# Mutating a nanobody against archaeal Gar1

The starting design was a 113-residue nanobody against archaeal Gar1, a protein of the H/ACA RNA-protein complex. Structures and binding changes here were all computed from modelled interfaces, not measured.

Target: MKIGKIISCPGNEIVASLRLSEKSLDIKTAKKLYGKPVFKNSKSRSAIGKISNVIGRVDEPYLVITQPKGKKISLQYKNELINKSIYVKWSEK

Starting nanobody: QVQLVESGGGLVQPGRSLRLSCAASGYSGFPLGMAWYRQAPGKQRELVASINLLGNKEYADSVKGRFTISRDNGKNTVYLQMNSLKPEDTAVYYCNVKGAPYWGQGTQVTVSS

In silico complex, binder last:
């Protein structure tokens, strides 16, 4: 499921816009996003990281995505990530 | 329109305490996370403390054990309890919705003997 787009990669973090629907983000849904693996496409089995934080406002939310153990993200990889769509595997629960 | 109003600053002696408050008004969207920053003269603004939607808190190393961030669940209000204040805590303190570009005027905290 496409959930947003990467807008910046400050430090060792990946920040993405979040857009699940036309409506403001529901708080219960926002809490369920924590810890979910994030993918570059719907068919990928390799996550780019996990959601460590949901920030902003419910009408303009963002995701913070990090890799395990605080691994550094190269400048070249950051440039490849900017503006890419991001995906999660969404459970109905 | 969004307004952030910091309050509770002042001049205090080392070892004393202050409690900062931040009220958000004009908000159409619930803030998912809140943070406190500070800026001393000639220095860059730095993160002091943050609280996320789950209630998880993060602190700068320089304030761990002395400062506590908290949030009123029923209000768009965030607090910073600052204990055991030191001269190096002297700064203008700003609150903000984490990830949003809105800044208030801040509140001055001065720790001096």
């Amino acid at each position: 499921m496409k959930i947003g787009k990467i807008i910046s990669c400050p430090g060792n973090e990946i920040v993405a816009s979040l857009r699940l629907s036309e409506k403001s983000l529901d708080i219960k849904t926002a809490k369920k996003l924590y810890g979910k693996p994030v993918f570059k496409n719907s068919k990928s089995r390799s996550a780019i990281g996990k959601i460590s934080n949901v920030i902003g406002r419910v009408d303009e939310p963002y995701l913070v995505i990090t890799q395990p153990k605080g691994k550094k993200i190269s400048l070249q990889y950051k440039n490849e990530l900017i503006n890419k769509s991001i995906y999660v595997k969404w459970s109905e629960k | 329109q969004v307004q952030l109003v910091e309050s509770g600053g002042g001049l205090v002696q080392p070892g004393r305490s202050l409690r900062l408050s931040c009220a958000a008004s004009g908000y159409s969207g619930f803030p998912l996370g809140m943070a406190w920053y500070r800026q001393a003269p000639g220095k860059q603004r730095e993160l002091v403390a943050s609280i996320n939607l789950l209630g998880n808190k993060e602190y700068a190393d320089s304030v761990k054990g002395r400062f506590t961030i908290s949030r009123d669940n029923g209000k768009n209000t965030v607090y910073l309890q600052m204990n055991s204040l030191k001269p190096e805590d002297t700064a203008v303190y700003y609150c903000n919705v984490k990830g949003a570009p809105y800044w208030g005027q801040g509140t001055q905290v001065t720790v001096s003997s």

Numbering is sequential along each chain, with no antibody scheme. In CDR1, Phe30 packed against the target's Ile27 and Val58, Leu32 lay along its Val54 to Val58 stretch and Pro61, and Ser28 hydrogen-bonded to its Asp59. In CDR2, Leu53 met the target's helical Ile27, Ala30 and Lys31 and loop residue Tyr34, with Leu54 sharing the last two. In CDR3, Val97 touched target Gly56 and Lys98 target Ile55. Backbone hydrogen bonds tied Phe30 to target Val58, and both Leu32 and Lys98 to target Gly56.

Each variant was built on the baseline, the best design so far, and compared with it.

## G29L and L32H

For the G29L/L32H variant, predicted binding was far worse, with no reliable pose. Gly29 had only grazed the target, but Leu32 had sat among its valines and Ile55, where a polar imidazole may fit poorly. The starting design remained the baseline.

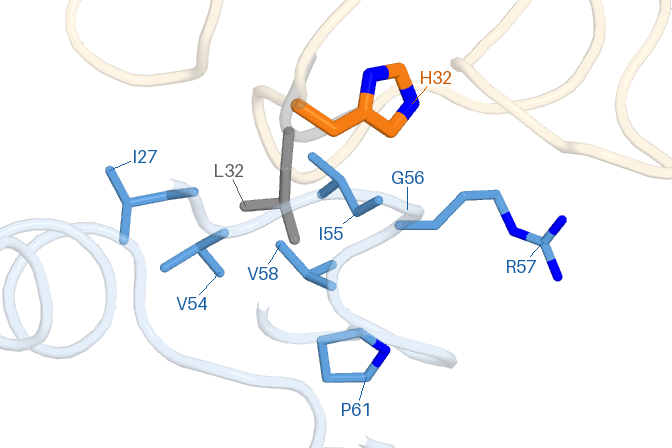
L32H near target Val54 to Val58, overlaid on the earlier pose, with the old side chain gray, the new one orange and target residues blue. The close-ups each come from a single predicted structure, whose polar contacts are dashed; the text follows the consensus of the predictions, so the two can differ.

## L32F, L53M and L54V

When L32F, L53M and L54V were introduced, modelled binding weakened sharply and no convincing complex formed. All three positions stayed hydrophobic, so shape probably mattered, though no one mutation could be blamed.

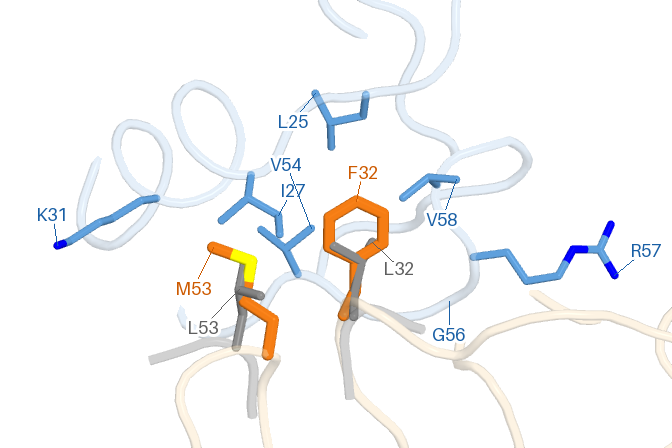
L32F and L53M near target Ile27, Lys31 and Val54.

## L53I and K98S

What L53I and K98S did, basically, was reduce predicted binding and leave the pose uncertain. Isoleucine moved a branch closer to the backbone opposite the target's helix, while serine lacked the long chain that Lys98 had rested on target Ile55. Either could have contributed.

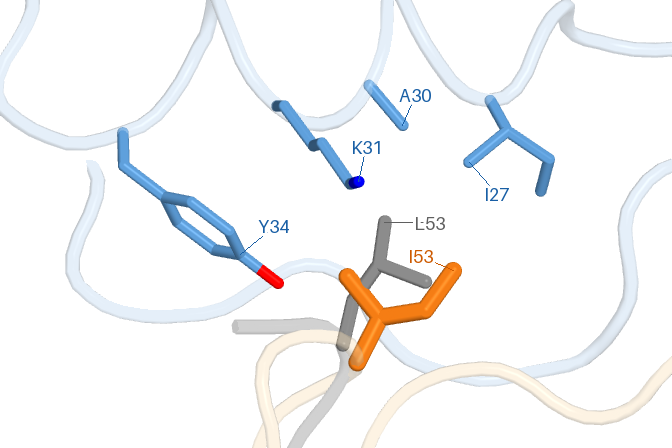
L53I beside target Ile27, Ala30, Lys31 and Tyr34.

## L32N, L53I and V97P

With L32N, L53I and V97P, the binder was predicted to hold the target far less firmly, and could not be placed reliably. Asparagine put an amide where Leu32 had made hydrophobic contacts, and proline may have distorted CDR3 next to Lys98's backbone bond.

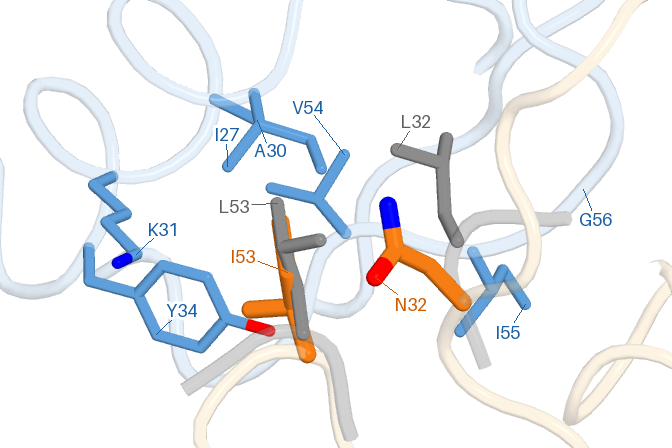
L32N and L53I near target Tyr34, Val54 and Ile55.

## F30G, L53I and K98G

For the F30G/L53I/K98G variant, computed binding was much worse, without a trustworthy pose. The glycines removed side chains that had covered target Ile27, Val58 and Ile55, and may have loosened two hydrogen-bonding stretches of backbone.

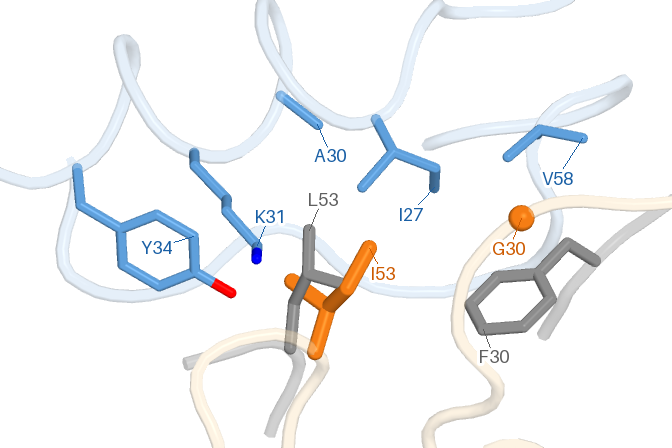
L53I and F30G, overlaid on the earlier pose, near target Ile27, Tyr34 and Val58.

## P31F and G33N

Introducing P31F and G33N greatly improved predicted binding. Both CDR1 positions had previously made only glancing contact. Now Phe31 packed against target Arg57, a natural partner for an aromatic ring, and Asn33 met target Ile55 and hydrogen-bonded to the Gly56 backbone. The binder's Tyr27 also gained packing and a hydrogen bond with target Asp59. Credit could not be divided, and both mutations entered the baseline.

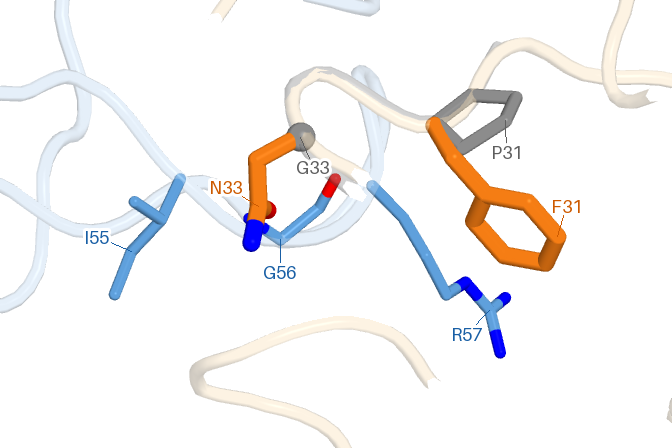
G33N and P31F against target Ile55, Gly56 and Arg57.

## F31E, N33L and K98F

The effect of F31E, N33L and K98F was a steep drop in predicted binding, with no dependable pose. Glutamate gave up the ring on target Arg57, leucine could not make Asn33's side-chain hydrogen bond, and phenylalanine put a rigid ring where flexible Lys98 had met target Ile55. The baseline kept Phe31 and Asn33.

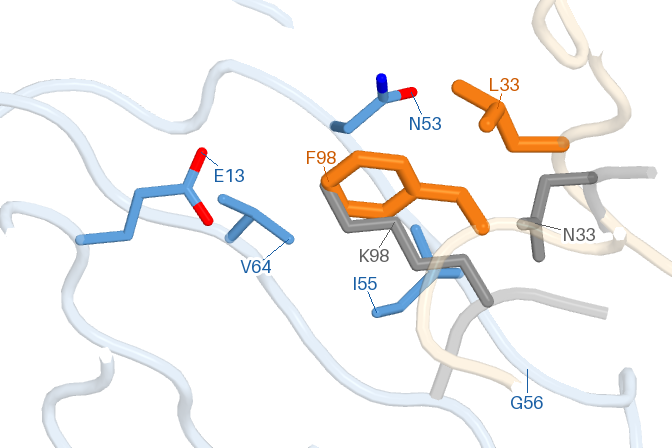
K98F and N33L near target Asn53, Ile55 and Gly56.

## N33E, L53I and K57T

With N33E, L53I and K57T, the modelled binder held the target more firmly. Glu33 traded asparagine's contacts for a hydrogen bond to target Asn53, plausibly thanks to its longer reach. Ile53 kept target Ala30, Lys31 and Tyr34 but lost Ile27, and Leu32 came off target Arg57. The binder's position 57, in CDR2, made no lasting contact either way.

All three were carried forward. L53I was evidently tolerable here, so its earlier companions may explain those losses.

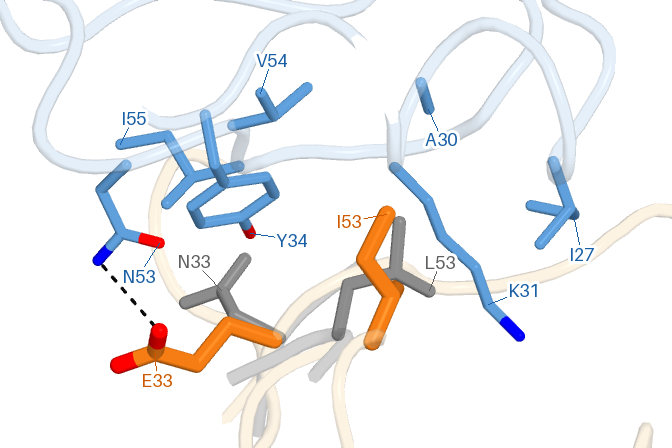
L53I and N33E near target Ala30, Lys31, Tyr34 and Asn53.

## Y27F, F30V and L54N

For the Y27F/F30V/L54N variant, predicted binding was worse. Phe27 added contact with target Val58 but lacked the hydroxyl to bond with Asp59. Val30 kept its backbone bond yet no longer packed on target Val58, and Asn54 still touched target Lys31 and Tyr34. Nearby, Asn52 reached target Tyr34 and Ile53 shifted from target Ala30 to Ile27. The lost hydrogen bond and smaller hydrophobic surface were plausible costs.

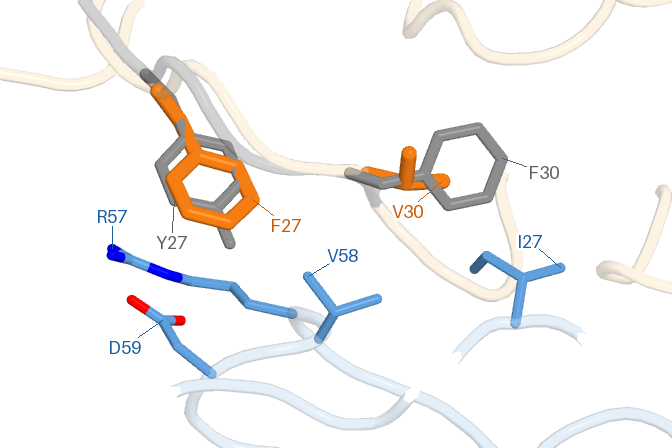
F30V and Y27F near target Ile27, Arg57, Val58 and Asp59.

## F30G and K98G

Once F30G and K98G were introduced, computed binding weakened drastically and the pose became unreliable. This repeated the earlier glycine pair without changing position 53, suggesting that at least one of these residues was needed for packing or for steadying its loop.

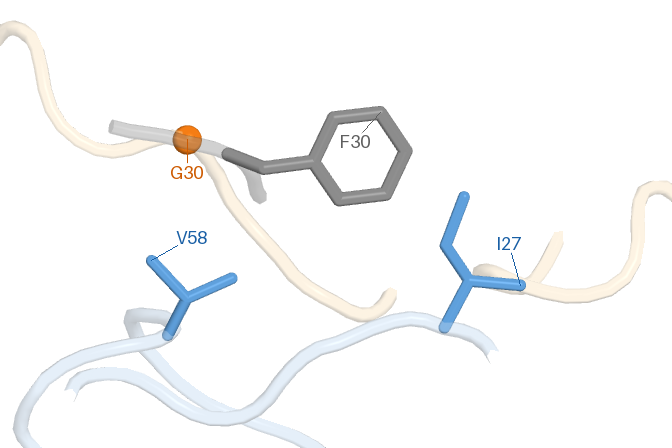
F30G beside target Ile27 and Val58.

## E33D, I53L and K98A

What E33D, I53L and K98A did was lower predicted binding. The shorter Asp33 left target Asn53 for Ile55 and the Gly56 backbone, while the binder's Asn52 bonded to Asn53 instead. Leu53 regained target Ile27. Ala98 still touched target Ile55 but lost the backbone bond to Gly56, hinting that lysine's side chain helped position CDR3.

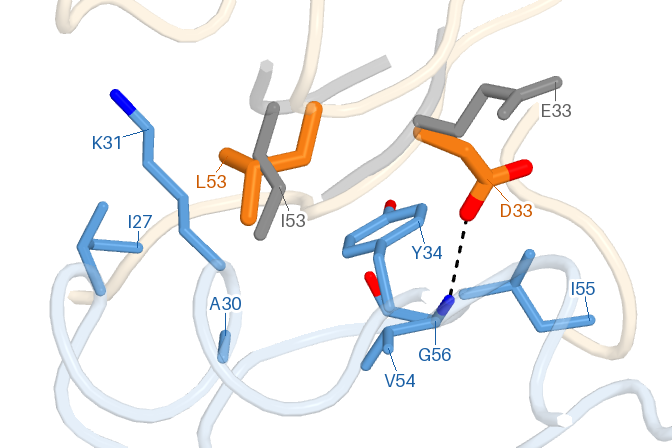
I53L and E33D near target Ile27, Tyr34, Ile55 and Gly56.

## N52W and Y102T

With N52W and Y102T, the binder's predicted hold was far weaker, and no credible pose emerged. Asn52 in CDR2 had only brushed target Tyr34 and Asn53, but there may have been no room for an indole. In CDR3, Tyr102 had both packed against and hydrogen-bonded to target Arg57, which threonine was probably too short to do.

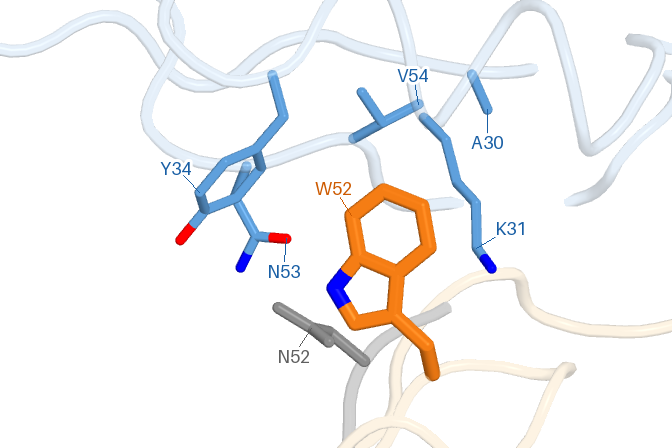
N52W near target Tyr34, Asn53 and Val54.

## G29S and G99R

For the G29S/G99R variant, modelled binding was much worse. Both glycines had been marginal contacts. Ser29 made no lasting contact, while Arg99 in CDR3 formed a salt bridge with target Glu13. Val2 picked up target Arg57 and Glu33 target Ile55, but Tyr27 lost its hold on target Arg57 and Asp59. The salt bridge apparently could not offset that disturbance of CDR1.

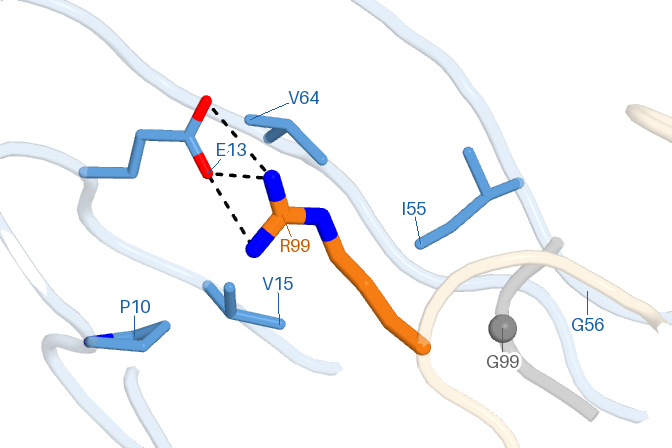
G99R near target Glu13, Val15 and Ile55.

## Y27W and F30W

Putting in Y27W and F30W weakened predicted binding substantially. Trp27 kept tyrosine's contacts, including a hydrogen bond to target Asp59, and added target Val58. Trp30 kept all of phenylalanine's. The contacts did not explain this loss.

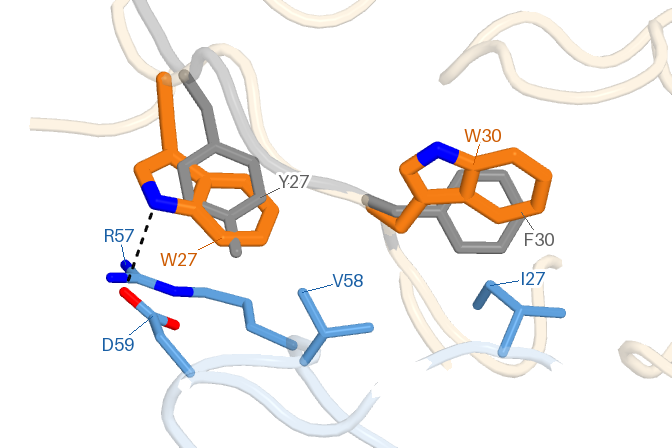
F30W and Y27W near target Ile27, Arg57, Val58 and Asp59.

## I53W and K98M

What I53W and K98M did, basically, was cut predicted binding sharply, leaving no well-defined complex. Tryptophan may have crowded target Ala30, Lys31 and Tyr34, where isoleucine had fitted. Methionine offered target Ile55 a lysine-like chain without the charge, but its effect could not be separated.

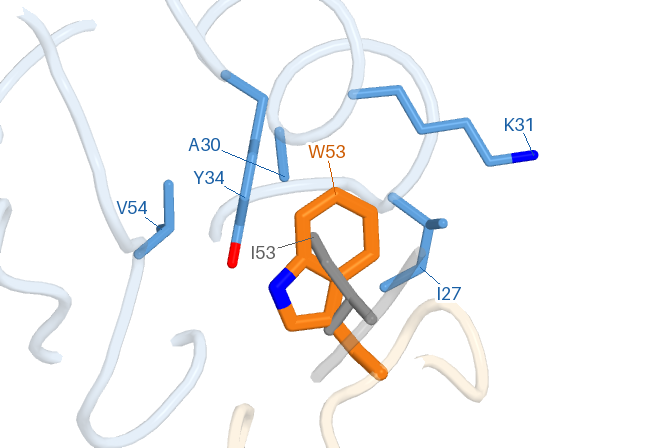
I53W beside target Ala30, Lys31 and Tyr34.

## F30D, L32E and G99W

With F30D, L32E and G99W, the modelled binder held far less firmly and adopted a different pose. Asp30 and Glu32 lost all sustained contact, backbone bonds included, although Trp99 packed on target Ile55. Burying two carboxylates against the target's hydrophobic patch was probably too costly.

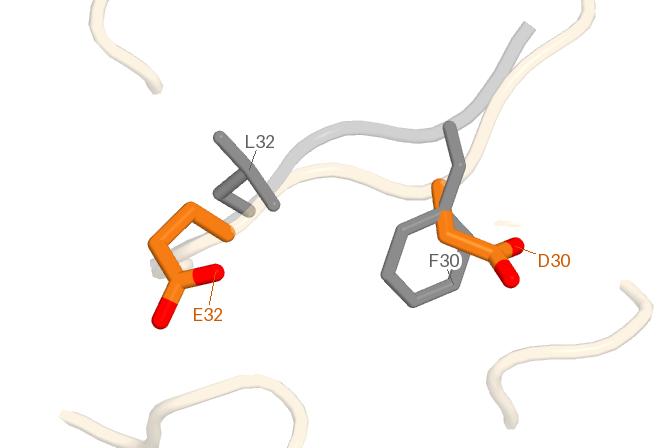
L32E and F30D, with the old binder overlaid on the new pose and no target residue close enough to draw.

## F31Y, V97I and G99F

For the F31Y/V97I/G99F variant, computed binding was worse. Tyr31 stayed on target Arg57, Ile97 packed more closely on target Gly56, Phe99 reached target Val15 and Ile55, and Glu33 also met that isoleucine. However, Lys98 lost its backbone bond to target Gly56 and Tyr102 its hydrogen bond to target Arg57. The extra bulk may have nudged CDR3 out of place.

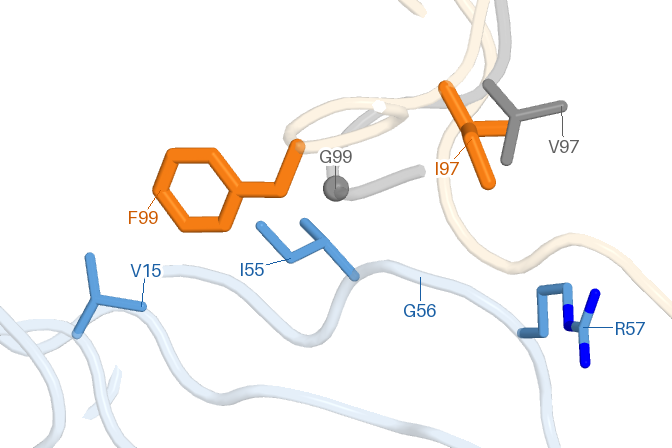
G99F and V97I near target Val15, Ile55, Gly56 and Arg57.

## Y27N and I53V

When Y27N and I53V were introduced, predicted binding fell a long way. Asn27 no longer engaged target Arg57 or Asp59, and Val53 lost target Ala30 while keeping Lys31 and Tyr34. Leu32 gained target Leu25, but both new side chains seemed too short for their sites.

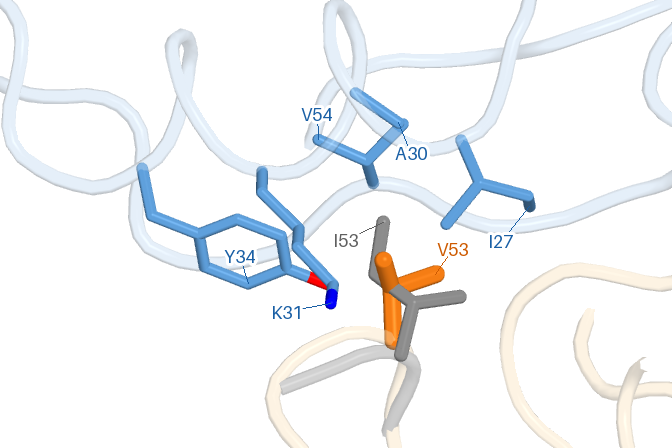
I53V near target Ala30, Lys31 and Tyr34.

## What Gar1 wants from a binder

The best design came from the N33E/L53I/K57T variant and differed from the start by P31F, G33E, L53I and K57T. It had a confidently modelled interface and far better predicted binding than the start.

Final nanobody: QVQLVESGGGLVQPGRSLRLSCAASGYSGFFLEMAWYRQAPGKQRELVASINILGNTEYADSVKGRFTISRDNGKNTVYLQMNSLKPEDTAVYYCNVKGAPYWGQGTQVTVSS

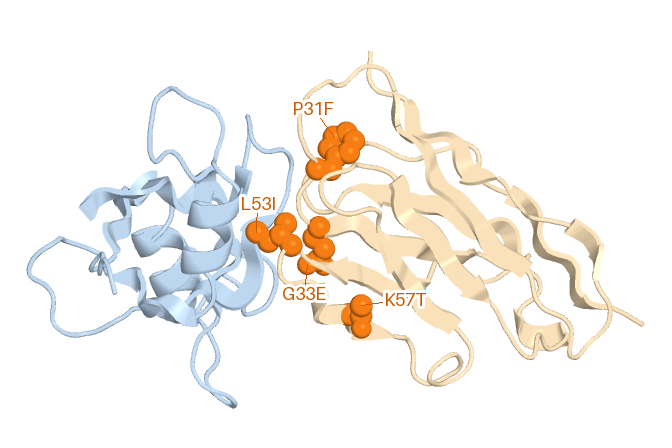
The whole final complex, with the target pale blue, the binder pale orange and side chains that differ from the start as orange spheres.

Mutations always came in groups, so preferences at single positions are inferences. The predictions favored a hydrophobic center, with Phe30 on target Ile27 and Val58 and Leu32 along the stretch from target Val54, secured by backbone bonds from binder positions 30, 32 and 98. They favored aromatics around target Arg57: Phe31, plus Tyr27 and Tyr102, whose hydroxyls can bond to target Asp59 and Arg57 respectively. Position 33 suited a hydrogen-bonding side chain, with glutamate reaching target Asn53 in the best design. Mid-sized aliphatics at 53 and 54 suited target Lys31 and Tyr34, and Lys98 suited target Ile55.

The predictions disfavored variants with charged or polar residues at 30 or 32, shortened side chains at 27, 30 or 102, tryptophans in CDR1 or CDR2, or replacements for Gly29, Lys98 or Gly99. New contacts did not help predicted binding when they came at the expense of the hydrogen bonds to the target's Gly56 to Asp59 loop.